# Side-chain choices in a minibinder for a bacterial macro domain

The starting design is a 65-residue minibinder with two helices joined by a short loop. It lies across its target, a bacterial macro domain protein, covering several glycine-rich loops and a neighbouring helical patch.

Target sequence: MPLHIKQQDITTLHVDAIVNAANTRLRMGGGVCGAIFRAADPFRLQEACDALAPISTGDAVATPGFNLPARYVIHTAGPIWRGGNANEEQLLRACYRHSLELAAARGCTSIAFPLISAGIYGYPKQEAFDVACDEIQQFLANSDMDVTLALYR

Starting binder sequence: GREELEDLKEFLVELAENIIAGLFDEVEKAGKSEELFDIVLPIANKIEKIFEEQFEEVNEEMKKQ

Structure prediction before any mutation:
Amino acid sequence: MPLHIKQQDITTLHVDAIVNAANTRLRMGGGVCGAIFRAADPFRLQEACDALAPISTGDAVATPGFNLPARYVIHTAGPIWRGGNANEEQLLRACYRHSLELAAARGCTSIAFPLISAGIYGYPKQEAFDVACDEIQQFLANSDMDVTLALYR
Amino acid sequence: GREELEDLKEFLVELAENIIAGLFDEVEKAGKSEELFDIVLPIANKIEKIFEEQFEEVNEEMKKQ
């Protein structure tokens, strides 16, 4: 049952993988994405991302972590919030599930998530938090993965 | 109505992403300078914050519809 909730900069965490709240084009942006690109090496990370782009909403792909303490960055594209009737919850759940599955497939024993879609994509923060916790806890029912949910300050 | 507010929100998200992508495209064209990246990143963060505040207002208005 190792879900940790921390008010901490995800880019400083010593975990096997950190998750980027990515866009589908895997282009550097602001927010958590910008912080991850800056800490990793923005131009090397962008080059790795360009080899994988584009992805679909709900998908996850992995790149090296470069200058981050983490070994990998897992990039996942969350839904844009349209009011809750455009399959947003299912897509957000897919982001968490696919990222966890990818981390496990890569031999990761620890992973950290931001609150996906809760920034500029506008997913209401409490609902996004509840979805994250619920989906992660479902995964942890059958996994020893150490999971951190790193919240914005 | 509500459908118009949903369309507006999606448009604003896409607009914000296009603006930010354009800023970082210029950093790449200018030789991938970390100094330029560090100038642009706070600007991108401010743009996102402004739009995020508008989305909170739109979400509240959608609840009234």

All structures and effects described here are computed predictions, and real binding may differ. Each variant carries substitutions in the binder and is compared with its parent, the best design up to that point.

## The connecting loop and helix 1

Binder Ser33, in the loop, grazes target Phe43. Does p.Ser33Met make a better, worse or equivalent binder?

A far worse one, by prediction. The variant has no reliable pose on the target, so its contacts cannot be read. The turn may need a small residue here.

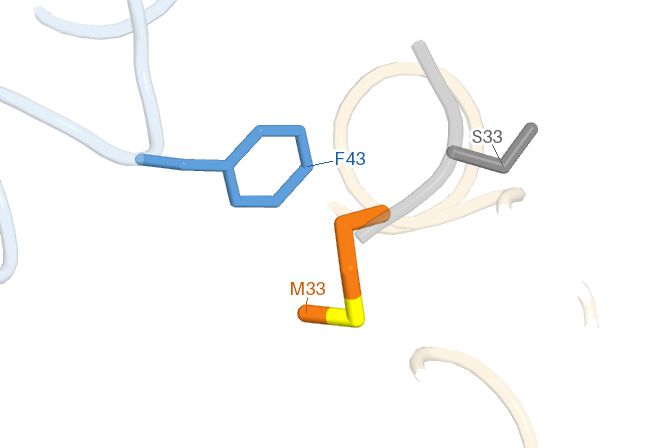
Close-up of p.Ser33Met laid onto the parent's pose, with the old side chain gray, the new one orange and target Phe43 blue. Only one of the repeated predictions is pictured each time, with dashes for its possible hydrogen bonds; the text goes by what most predictions agree on, which may be fewer bonds.

Binder Phe24 rests on target Met28 and Gly29, while binder Asn45 hydrogen-bonds to the backbone of target Gly31. Could p.Phe24Trp/p.Asn45Leu give a tighter hold?

No, the predicted hold is much looser. Trp24 stays against target Met28 and bonds to its backbone, but leaves Gly29. Leu45 meets target Gly30 and Gly31 with a side chain that cannot hydrogen-bond. Either change could be responsible.

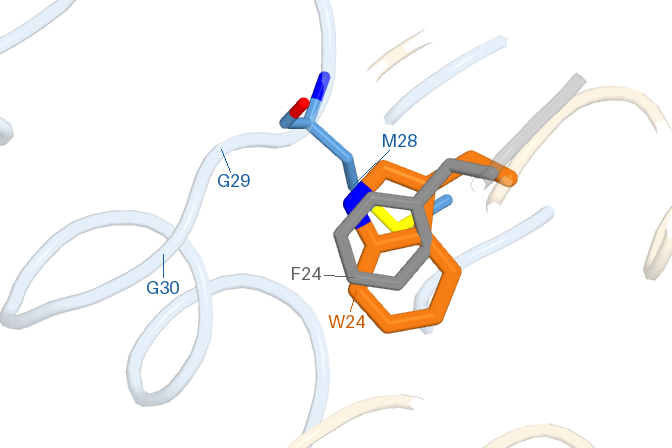
Binder p.Phe24Trp beside target Met28, Gly29 and Gly30.

Binder Glu17 lies against target Tyr121 and hydrogen-bonds to it. Is p.Glu17Asp worth pursuing for binding?

Not for binding, which is predicted to stay about the same. The shorter Asp17 gives up the packing but keeps the hydrogen bond, which may be the more useful contact.

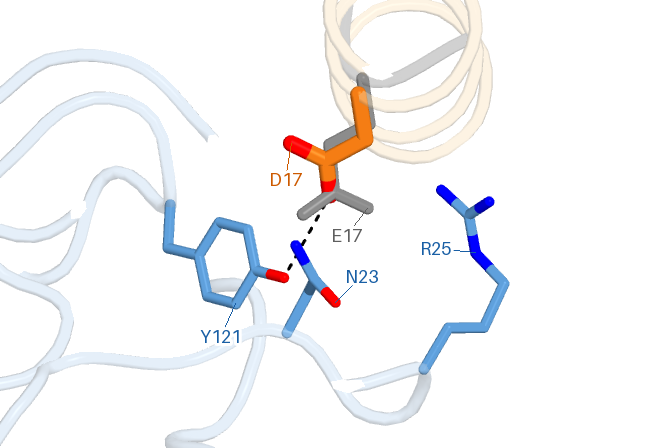
Binder p.Glu17Asp with target Asn23, Arg25 and Tyr121.

Would p.Glu17Asp/p.Phe24Lys, altering the binder's contacts with target Tyr121 and with Met28 and Gly29, be a stronger or weaker candidate?

Much weaker, the prediction suggests, and no dependable pose emerges. Since Asp17 alone is tolerated, the likely cause is Lys24, which puts a charge where an aromatic ring covers a nonpolar surface.

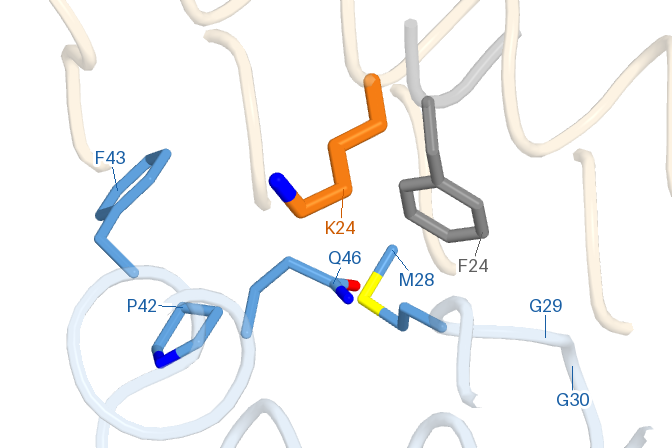
Binder p.Phe24Lys with nearby target residues, including Met28, Gly29 and Phe43.

Binder Glu10 forms a salt bridge with target Arg82. How does p.Glu10Val stack up against the parent?

Ahead of it in predicted binding, so this variant becomes the parent. Val10 nestles against target Ile80 and Arg82, suggesting that nonpolar contact serves this spot better than a charge pair. Elsewhere, binder Asn18 gains a hydrogen bond to target Arg25.

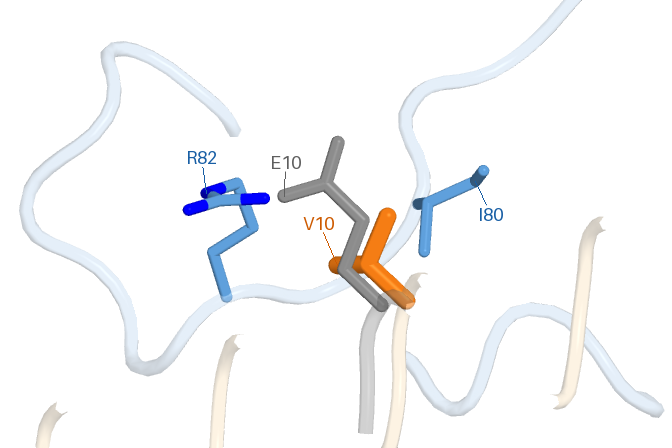
Binder p.Glu10Val beside target Ile80 and Arg82.

## Helix 2 and the end of helix 1

Binder Glu52 touches target Gly119 and forms salt bridges with target Lys125 and Arg153. Is p.Glu52Gln better, worse or equivalent?

Equivalent, as modelled. Neutral Gln52 only brushes target Ala118, Gly119 and Lys125, so the salt bridges seem to contribute little.

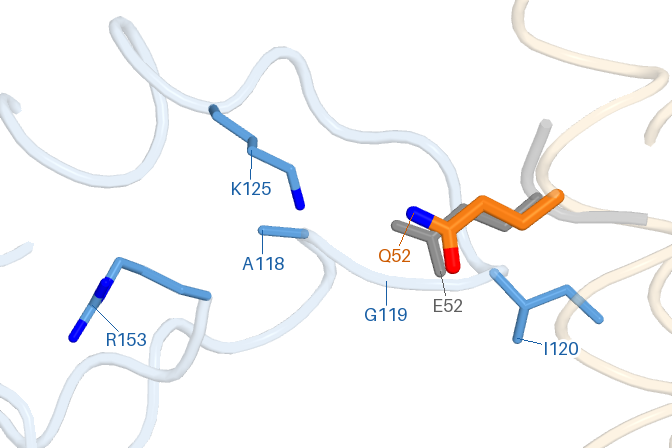
Binder p.Glu52Gln among target Ala118, Gly119, Ile120, Lys125 and Arg153.

Binder Glu28 pairs with target Arg27 and touches Phe43, and binder Asn45 bonds to the backbone of target Gly31. Could p.Glu28Trp/p.Asn45His tighten the hold?

No, a looser hold is predicted. Trp28 spreads over target Met28, Phe43 and Gln46 without the salt bridge, and His45 keeps the backbone bond. Binder Phe24 and Phe37 each lose some contact, so the added bulk may disturb neighbouring packing, though neither substitution can be singled out.

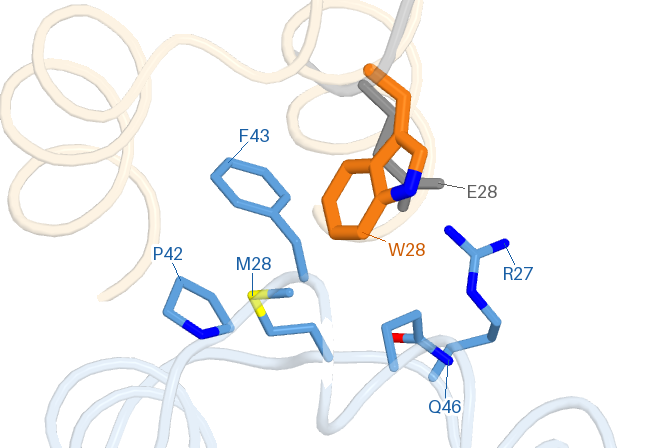
Binder p.Glu28Trp with target Arg27, Met28, Pro42, Phe43 and Gln46.

Binder Phe55 leans on target Ile120. Is p.Phe55Val worth pursuing?

Yes, it is predicted to bind better, and Val55 is carried forward. The smaller side chain only skims target Ile120 and Gly122, and binder Glu52 loses its salt bridge to target Lys125. The contacts do not explain the gain.

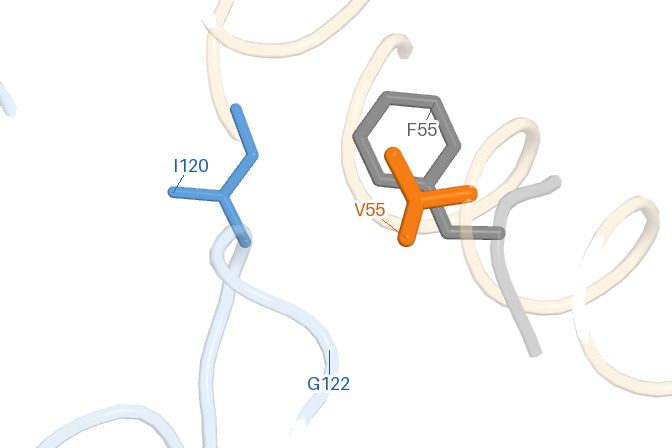
Binder p.Phe55Val near target Ile120 and Gly122.

## Both ends of helix 1

Binder Phe24 now rests on target Met28, with binder Ser33 at the edge of target Phe43. Would p.Phe24Leu/p.Ser33Ala be stronger or weaker?

Far weaker, it seems from the model. Leu24 still reaches target Met28, Ala33 makes no lasting contact, and binder Glu28 loses its salt bridge to target Arg27. The missing ring, the missing hydroxyl or both could account for the drop.

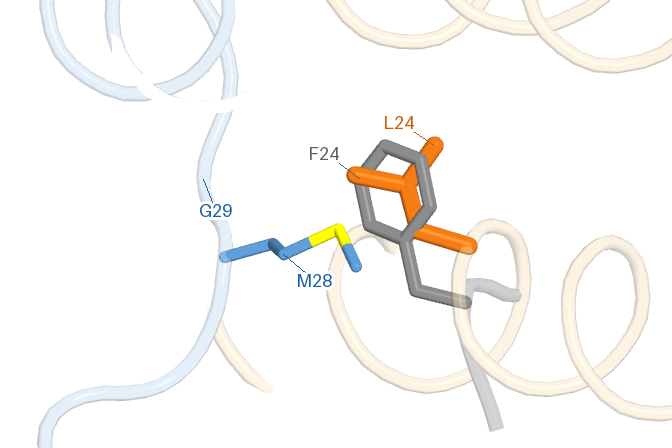
Binder p.Phe24Leu beside target Met28 and Gly29.

Binder Arg2 lightly touches target Gly83, while binder Lys9 lies along target Trp81 and bonds to its backbone. How does p.Arg2Tyr/p.Lys9Tyr compare with the parent?

Far behind it in predicted binding. Tyr2 finds no stable partner, Tyr9 bonds to the backbone of target Ile120 instead, and binder Asp7 loses its salt bridge to target Arg82. One or both rings may fit poorly against these loops.

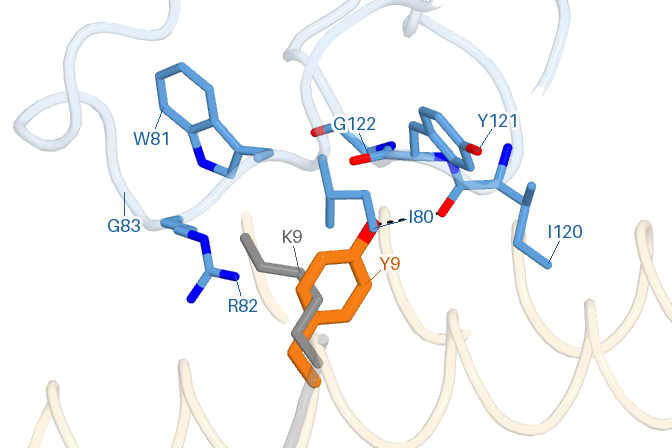
Binder p.Lys9Tyr amid target residues including Trp81, Arg82 and Ile120.

## Charged positions along the helices

Binder Ala21 just reaches target Arg27 and Met28, and binder Glu52 sits against target Gly119 and Ile120. Is p.Ala21Leu/p.Glu52Met better, worse or equivalent?

Equivalent, by prediction. Leu21 settles against target Arg25 and Arg27, and Met52 keeps the glutamate's packing partners. The extra contact brings no evident benefit.

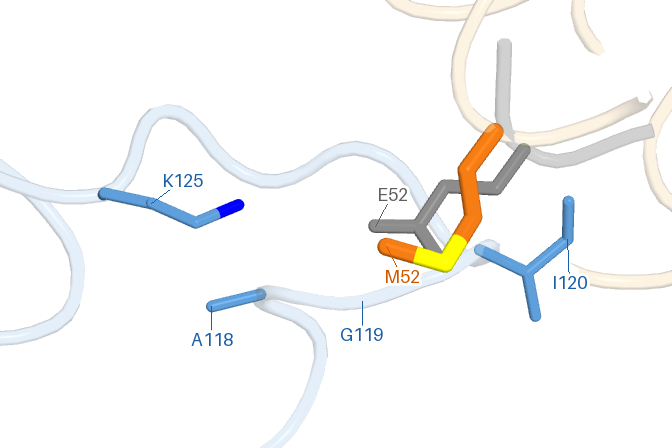
Binder p.Glu52Met with target Ala118, Gly119, Ile120 and Lys125.

Binder Glu34 grazes target Arg38 and Phe43, while binder Glu52 meets target Gly119 and Ile120. Could p.Glu34Gln/p.Glu52Lys give a tighter hold?

No, the modelled hold stays similar. Gln34 remains in slight contact, and Lys52 keeps the packing despite the like charge of target Lys125 nearby. Charge at binder position 52 appears to matter little.

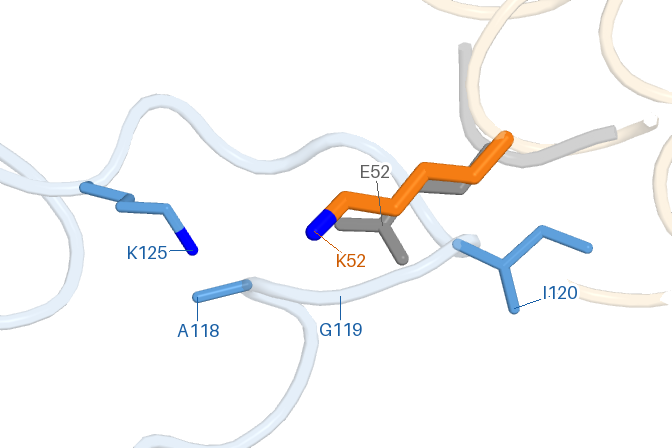
Binder p.Glu52Lys near target Ala118, Gly119, Ile120 and Lys125.

Binder Lys9 contacts target Trp81 and bonds to its backbone, whereas binder Glu34 hardly engages target Arg38 and Phe43. Is p.Lys9Ala/p.Glu34Met worth pursuing?

Yes, better binding is predicted, and both substitutions join the parent. Met34 fits against target Arg38, Pro42 and Phe43. Ala9 largely withdraws from target Trp81, which binder Asn59 now contacts. Methionine plausibly suits the nonpolar patch and alanine may free space, but their contributions cannot be separated.

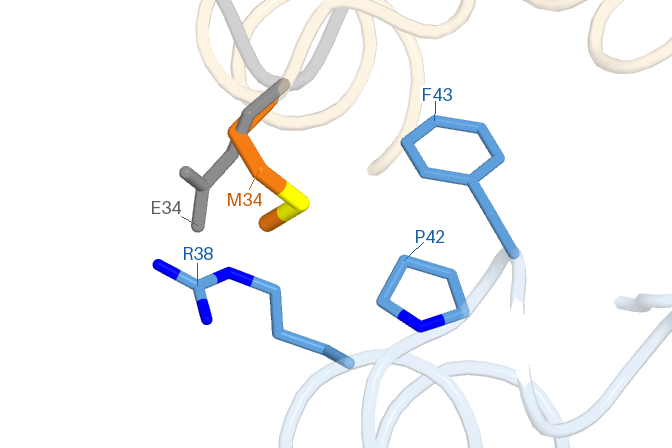
Binder p.Glu34Met beside target Arg38, Pro42 and Phe43.

## Around the loop and the middle of the helices

Binder Glu28 lies against target Phe43. Would p.Glu28Ile be a stronger or weaker candidate?

Neither, as the two seem equivalent in the model. Ile28 keeps that contact, suggesting that the carbon chain of glutamate already provides enough packing.

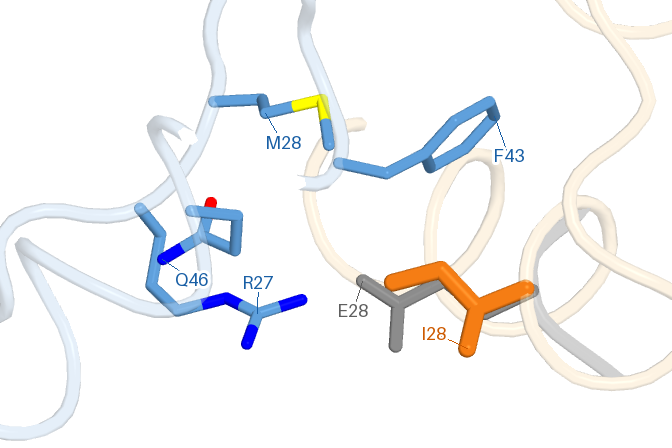
Binder p.Glu28Ile with target Arg27, Met28, Phe43 and Gln46.

Binder Ser33, now next to Met34, still skims target Phe43. How does p.Ser33Met stack up against this parent?

Far behind it in predicted binding, again without a trustworthy pose. The same result in two backgrounds suggests that serine helps shape the loop, despite making so little contact.

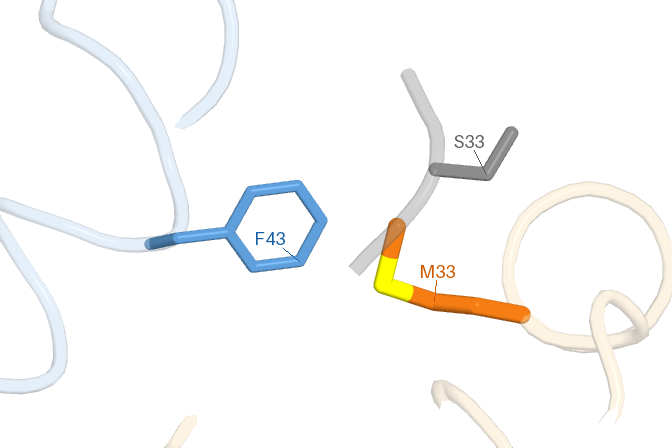
Binder p.Ser33Met laid onto the parent's pose near target Phe43.

Binder Leu41 rests on target Gly34 and Arg38. Is p.Leu41Asn better, worse or equivalent?

Equivalent, as computed. The polar Asn41 retains only a light touch on target Gly34, so the leucine's packing appears dispensable.

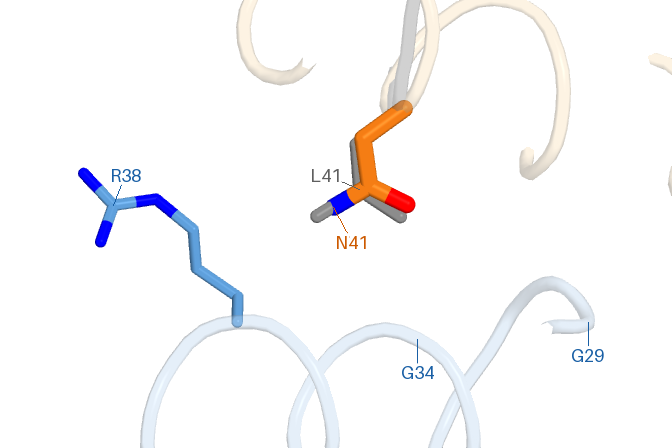
Binder p.Leu41Asn with target Gly29, Gly34 and Arg38.

Binder Asn18 hydrogen-bonds to target Arg25. Could p.Asn18Ser tighten the hold?

No, the expected hold stays similar. Ser18 makes no persistent contact with the target, implying that the hydrogen bond adds little, perhaps because water can replace it.

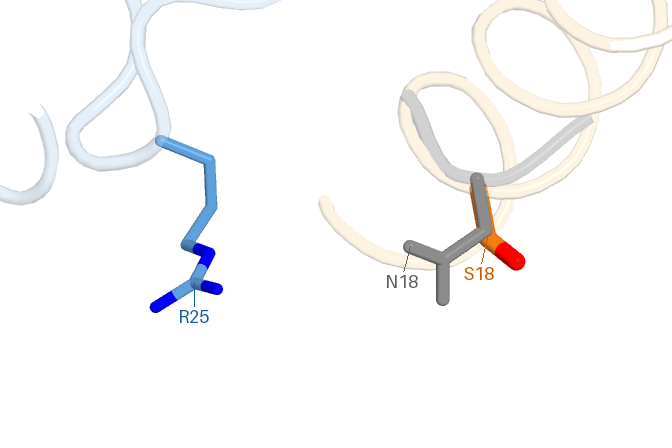
Binder p.Asn18Ser beside target Arg25.

## The whole interface

The best design is p.Lys9Ala/p.Glu10Val/p.Glu34Met/p.Phe55Val. It is predicted to bind far better than the starting design, and its interface is modelled with confidence.

Final binder sequence: GREELEDLAVFLVELAENIIAGLFDEVEKAGKSMELFDIVLPIANKIEKIFEEQVEEVNEEMKKQ

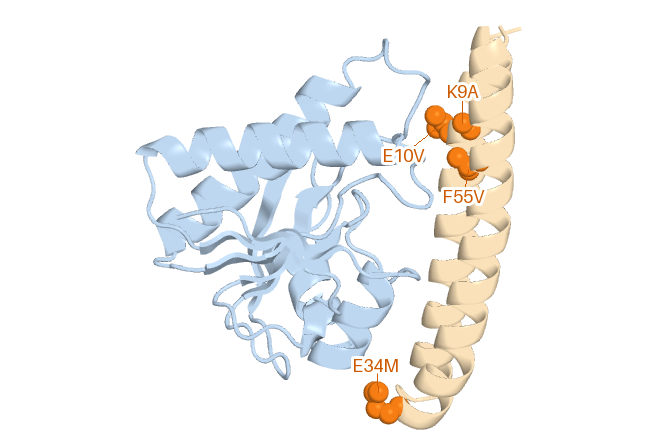
The final complex, with the target pale blue, the binder pale orange and the side chains that differ from the start as orange spheres.

What does this target want from a binder?

The predictions favor nonpolar side chains on two patches. Binder Val10 and Val13 cover target Ile80 and its surroundings, while binder Phe24, Met34 and Phe37 cover target Met28, Arg38, Pro42 and Phe43. Polar contacts complete the modelled interface: binder Glu17 bonds to target Tyr121, binder Asn45 and Glu48 bond to the backbone of target Gly31, and binder Asp7, Asp25 and Asp38 pair with target Arg82, Arg27 and Arg38, respectively.

Within the binder, the predictions also favor valine over phenylalanine at 55, and alanine at 9 when paired with Met34. Positions 17, 18, 28, 41 and 52 each accept some change without gain. They argue against methionine in place of Ser33 and against replacing Phe24, although Phe24 is only ever changed alongside another residue. Added rings at 2 and 9 together, or at 28 and 45 together, are likewise disfavored.